# Substitutions in a minibinder against a DUF429 protein

The target was a DUF429 domain-containing protein from Desulfurococcales.

Target sequence: MHIAGLDLAAKEDRCSGFAVIRVNKPKPKLIFLKCLSTDYEIIGNIIKYGISLVAIDAPITPKPIMREVDRVMIKSGFKVFPPSFSWMKRLSQRAYNLYLTLRDLGIKIIETHPKSALISSRVNNVGKLCNLLGISIEGYEEIINRSKDLRDALISALVAYCYVMNTCVKVVKARDGEIYLIRELVISANG

Starting binder sequence: FSEEFVRNKKAVKKFVKEFLDDVHSDVSDEELNKNKSKFYKRIAAHIDKGNLEFTRRFAKRISR

Modelled complex:
């Protein structure tokens, strides 16, 4: 089974980070982590790897306005931008069109926010998070260190992993949407 | 894409097959062909039942 994280850019001439995790045998492993540009490339890679679930770092909404789920995120202490900003409006439109297309192909889609997911996990970097989850990132360490867009894609794929395993997923839910994060994995040792 | 094209099931299926033929990989040929076949069946089902919104949206996303 293959799952993916997508750090979607608003425009097709910008980097959208794409991460693929093989969930099974012999252990979970990151097998793809690259920038993709166009929806052509994104859909092509989803088909290539037989992806069953994608966590998308973008507001999946037909209307680029503040949602109740956005308000719950803010009330919970997370820093999110409303979909009404012009670049967020474009991003949201692209995300929703991809969502409709992929849903109709039988692919499960969830919305995430990787910065918030890392915060909610109480783990301070993605490499440690992968290690705690038992996911091999062998061969990707340097790329992960160099690129925020690829780190965000990987964290989004970890949210997809937590969702599929139903072990580490946290959901922020409202009547108009759900945003998937990672539950606390490390209890702070204080003095 | 014209509405005439979108309603032409045979032409749309040909366009989708051309897109799938352009999908290449360092995964095994067996795995790649299995994945392409699975998704093609789903795409073709929407085209065959006349889901024009899907057909228009999908054709646009896979156009260069």

All structures and outcomes here were predicted by computer, and none was tested experimentally.

## 1. p.His24Gln

His24, in binder helix 2, only grazed target Lys48 before glutamine replaced it. The variant greatly underperformed the starting sequence in silico, so that sequence remained the working design. No reliable binding pose emerged, and the faint original contact did not explain so large a loss.

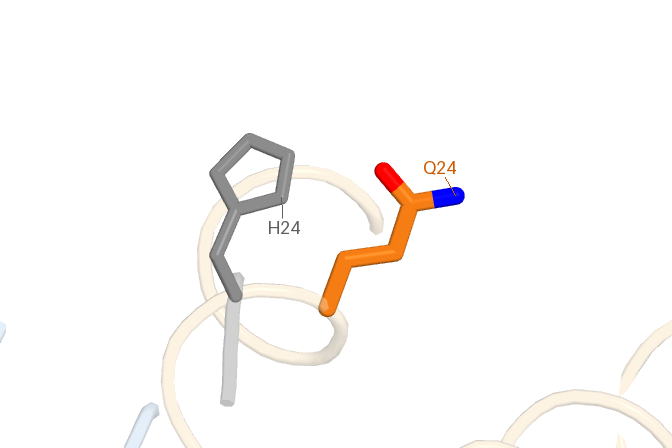
p.His24Gln overlaid on the earlier pose, with the old side chain gray and the new one orange; target residues, blue in other close-ups, were too distant to draw. Each close-up shows one of several predicted models, with close polar atoms joined by dashes; some don't hold up in repeat predictions, and the text doesn't count them.

## 2. p.Phe19Ile

Isoleucine replaced Phe19 of binder helix 2, whose ring lay against Tyr40, Ile43, Gly44 and Ile47 on a target helix. In silico, this variant underperformed badly and was dropped. Its placement was too uncertain to assign contacts. Glycine leaves a hollow on a helix surface, which a broad ring may cover better than a shorter, branched side chain.

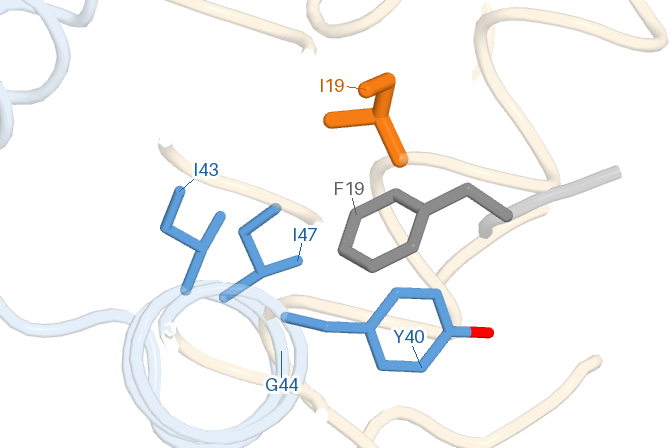
p.Phe19Ile overlaid on the earlier pose, with target Tyr40, Ile43, Gly44 and Ile47.

## 3. p.Phe58Gln

In binder helix 4, Phe58 rested on target Ile43, Thr101 and Leu105. With glutamine there, the binder underperformed by a wide margin in silico, and phenylalanine stayed. The prediction gave no dependable arrangement of the two chains. Burying a polar amide against this mostly nonpolar patch was probably unfavorable.

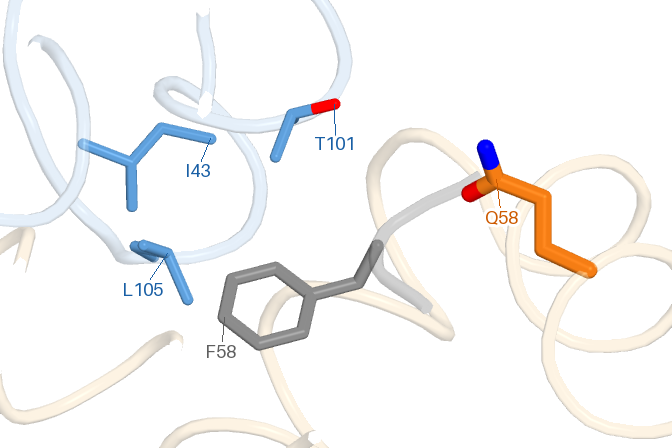
p.Phe58Gln overlaid on the earlier pose, with target Ile43, Thr101 and Leu105.

## 4. p.Phe54Met

Methionine was substituted for Phe54, also in binder helix 4, which contacted target Asp104 and Leu105. The result severely underperformed in silico and was discarded. It could not be placed with confidence. Although methionine is hydrophobic, its flexible chain may have been a poor replacement for a flat, rigid ring.

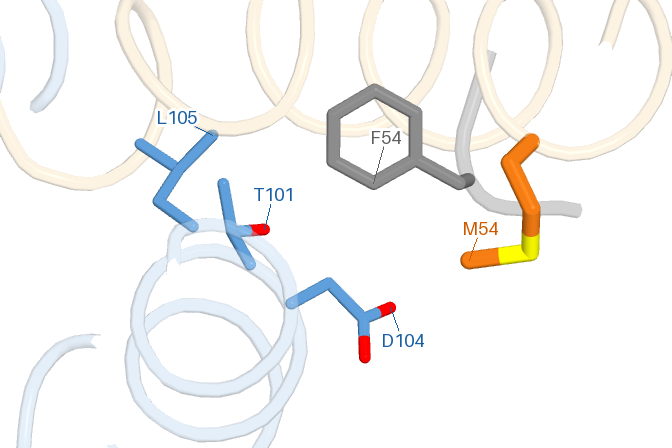
p.Phe54Met overlaid on the earlier pose, with target Thr101, Asp104 and Leu105.

## 5. p.Phe19Val

This substitution put valine in place of binder Phe19, the ring covering target Tyr40, Ile43, Gly44 and Ile47. Phenylalanine was retained, as the variant heavily underperformed in silico. Again there was no trustworthy pose. Valine and isoleucine both branch near the backbone and reach less far than phenylalanine, suggesting that hydrophobicity alone was insufficient here.

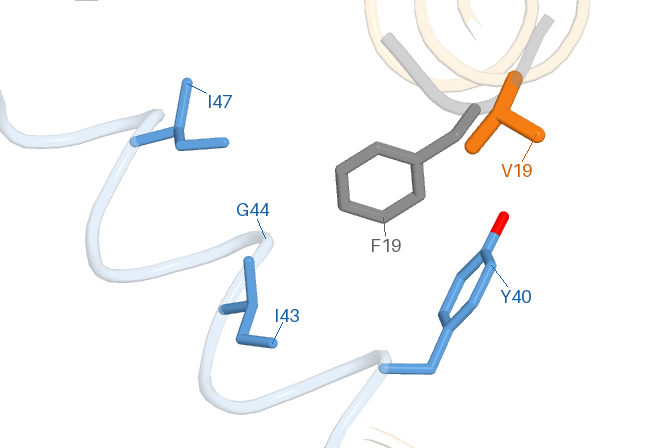
p.Phe19Val overlaid on the earlier pose, with target Tyr40, Ile43, Gly44 and Ile47.

## 6. p.Phe58Tyr

Tyrosine added a hydroxyl to binder Phe58, which touched target Ile43, Thr101 and Leu105. The variant underperformed drastically in silico and was set aside. No clear binding mode was found. Because the ring was preserved, the likely problem was the hydroxyl, which may have lacked room or a hydrogen-bond partner.

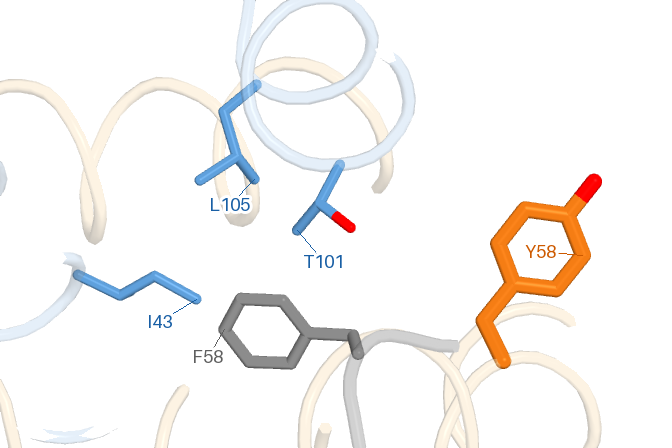
p.Phe58Tyr overlaid on the earlier pose, with target Ile43, Thr101 and Leu105.

## 7. p.Leu32Tyr

Leu32 of binder helix 3, in only marginal contact with target Lys48, became tyrosine. In silico the variant underperformed by a long way, leaving the working design unchanged. Its pose was unresolved, and the old contact offered little explanation. A bulkier side chain might have disturbed the binder's own packing.

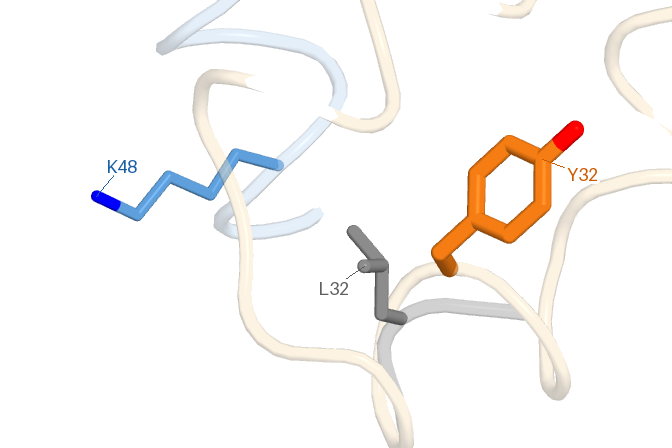
p.Leu32Tyr overlaid on the earlier pose, with target Lys48.

## 8. p.His46Arg

Arginine replaced His46 in binder helix 3, which leaned on target Asp104 and hydrogen-bonded to its backbone. This variant greatly underperformed in silico and was not kept. No new contacts could be reliably assigned. Arginine can pair with aspartate, but the original bond was to the main chain, and its geometry may have required histidine's compact shape.

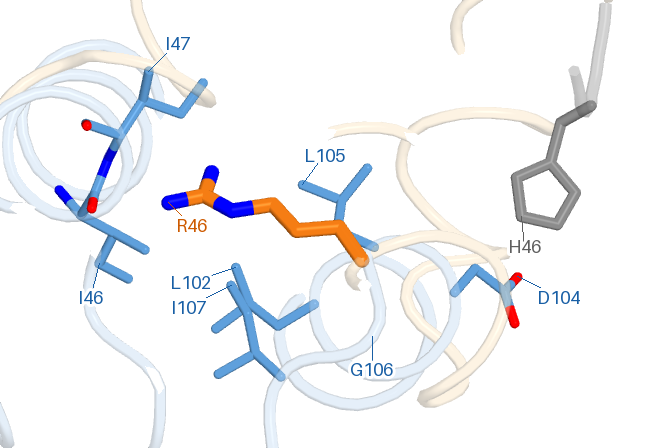
p.His46Arg overlaid on the earlier pose, with target residues including Asp104, Leu105, Gly106 and Ile107.

## 9. p.Arg61Met

Arg61 in binder helix 4 lay against target Asp39 and Ile43, formed a salt bridge with that aspartate, and shared a backbone-to-backbone hydrogen bond with target Tyr40. The methionine variant outperformed the working design in silico and took its place.

Met61 gave up the salt bridge but kept the other contacts and also reached target Asn97, Leu98 and Thr101. Binder Arg57 gained contact with target Asn97 and exchanged packing against Thr101 for a hydrogen bond, while binder Phe58 lost contact with target Leu105. A flexible nonpolar chain settling between two target helices may have helped in this particular sequence.

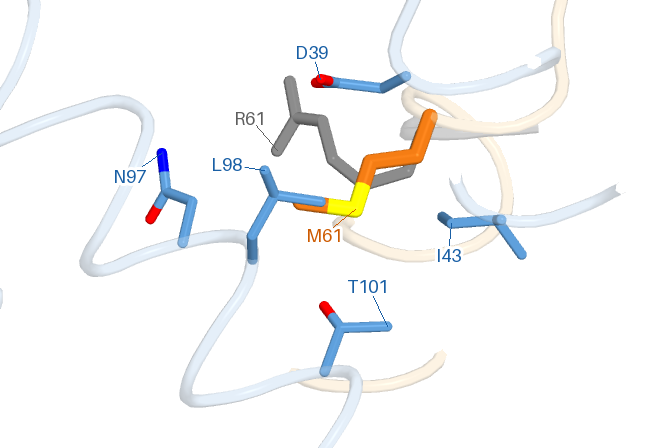
p.Arg61Met with target Asp39, Ile43, Asn97, Leu98 and Thr101.

## 10. p.Lys38Glu

Glutamate reversed the charge of Lys38 in binder helix 3, which just brushed target Gly50. Against the new working design, the variant underperformed sharply in silico and was rejected.

Glu38 made no persistent target contact. Farther away, binder Asp22 lost its hydrogen bond to target Tyr40, binder Phe19 traded target Ile43 for Lys48, and binder Phe15 met target Tyr40. These changes suggested a shift of binder helix 2, though the local contacts did not reveal why.

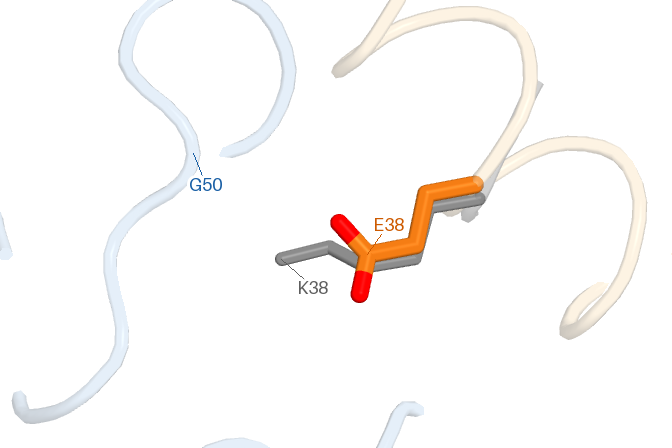
p.Lys38Glu with target Gly50.

## 11. p.Phe58His

Binder Phe58, now touching target Ile43 and Thr101, was changed to histidine. The variant underperformed markedly in silico, with a loss large enough to rule it out. It yielded no credible pose. Like glutamine and tyrosine, histidine introduced polar atoms at a site that appeared to prefer pure hydrocarbon.

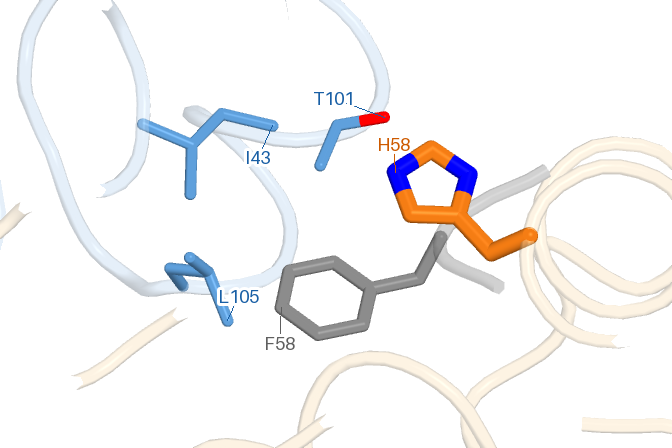
p.Phe58His overlaid on the earlier pose, with target Ile43, Thr101 and Leu105.

## 12. p.His24Phe

Phenylalanine replaced binder His24, which in the working design made a backbone hydrogen bond to target Lys48. Outperforming that design in silico, the variant was carried forward with both Phe24 and Met61.

The new ring packed against target Ile47 and Lys48. Nearby, binder Val27 moved from target Tyr49 to Lys48, binder Leu32 did the reverse, and binder Ser25 lost its contact with target Lys48. Phenylalanine probably extended the nonpolar interface over the isoleucine and the lysine's hydrocarbon stem, something the polar glutamine tried earlier would do poorly.

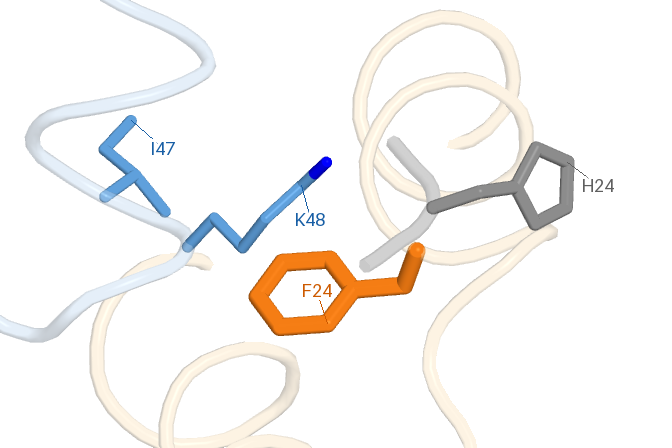
p.His24Phe with target Ile47 and Lys48.

## 13. p.Met61Arg

Binder Met61, which lay against target Asp39, Ile43, Asn97, Leu98 and Thr101, reverted to arginine. The variant performed about level with the working design in silico, and methionine was kept.

Arg61 recovered the salt bridge to target Asp39 and retained the Ile43 contact and Tyr40 backbone bond, but no longer reached Asn97, Leu98 or Thr101. Among other shifts, binder Ile43 gained packing against target Leu105 as binder Arg42 lost it. With Phe24 present, charge pairing and broader packing seemed comparable, so methionine's earlier advantage apparently depended on context.

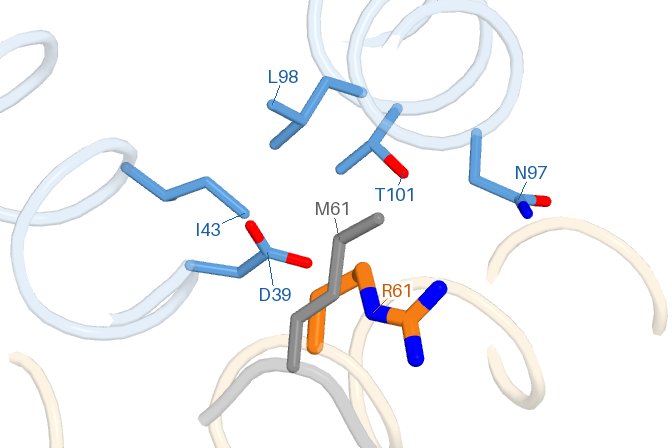
p.Met61Arg with target Asp39, Ile43, Asn97, Leu98 and Thr101.

## 14. p.Phe58Leu

Leucine took the place of binder Phe58, beside target Ile43 and Thr101. In silico the two sequences roughly tied, and the working design stood.

Leu58 only skimmed target Thr101, while binder Ile43 picked up contact with target Leu105. Leucine was the only wholly nonpolar replacement tried here and the only one tolerated, suggesting that avoiding polar groups mattered more than keeping a ring. However, it was also the only one tested alongside Phe24, which may have cushioned the change.

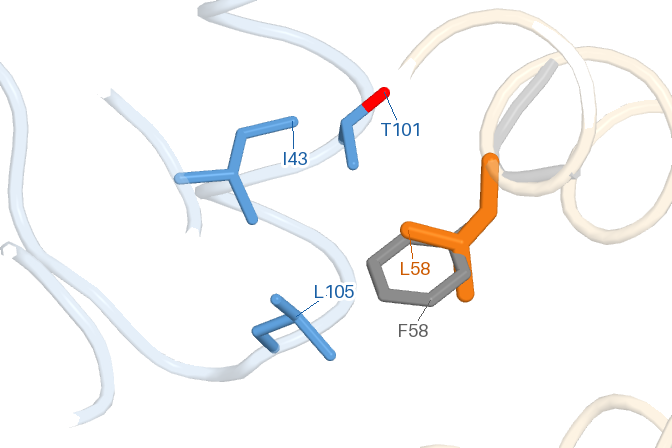
p.Phe58Leu with target Ile43, Thr101 and Leu105.

## 15. p.Phe39Tyr

Phe39 in binder helix 3 sat among target Ile47, Gly50, Leu105 and Ile107. The tyrosine variant approximately matched the working design in silico and was not adopted. Tyr39 kept all those contacts except Gly50. Its hydroxyl could perhaps reach solvent, leaving the ring to do much the same job.

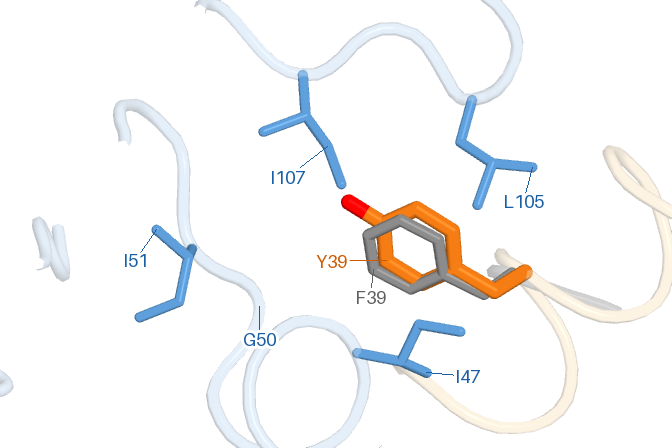
p.Phe39Tyr with target Ile47, Gly50, Ile51, Leu105 and Ile107.

## The final design and the target's preferences

The best design carried p.His24Phe/p.Arg61Met. It far outperformed the starting binder in silico and had a confidently predicted interface.

Final binder sequence: FSEEFVRNKKAVKKFVKEFLDDVFSDVSDEELNKNKSKFYKRIAAHIDKGNLEFTRRFAKMISR

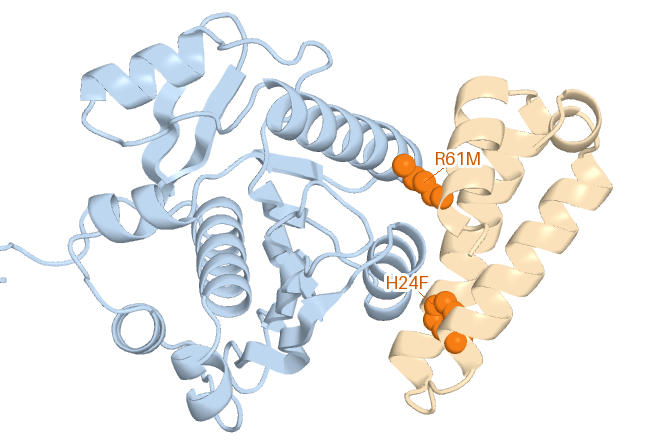
The final complex, with the target pale blue, the binder pale orange and the p.His24Phe/p.Arg61Met side chains as orange spheres.

The predictions favor nonpolar coverage of the target surface around Ile43, Gly44, Ile47 and Leu105. On the binder, that means phenylalanine at 19, 24 and 54, phenylalanine or tyrosine at 39, and phenylalanine or leucine at 58. Position 61 suits methionine, although arginine did about as well once Phe24 was present.

Polar contacts border this patch. Binder His46 bonded to the backbone of target Asp104 and was preferred over arginine. The final model also paired binder Asp26 and Arg57 with target Lys48 and Asp104 in salt bridges, and binder Asp22 with target Tyr40 in a hydrogen bond, though these three binder positions were never varied.

The predictions disfavor isoleucine or valine at binder position 19, glutamine at 24, methionine at 54 and polar groups at 58. They also disfavor tyrosine at 32 and glutamate at 38, so a residue with little target contact should not be assumed free to change.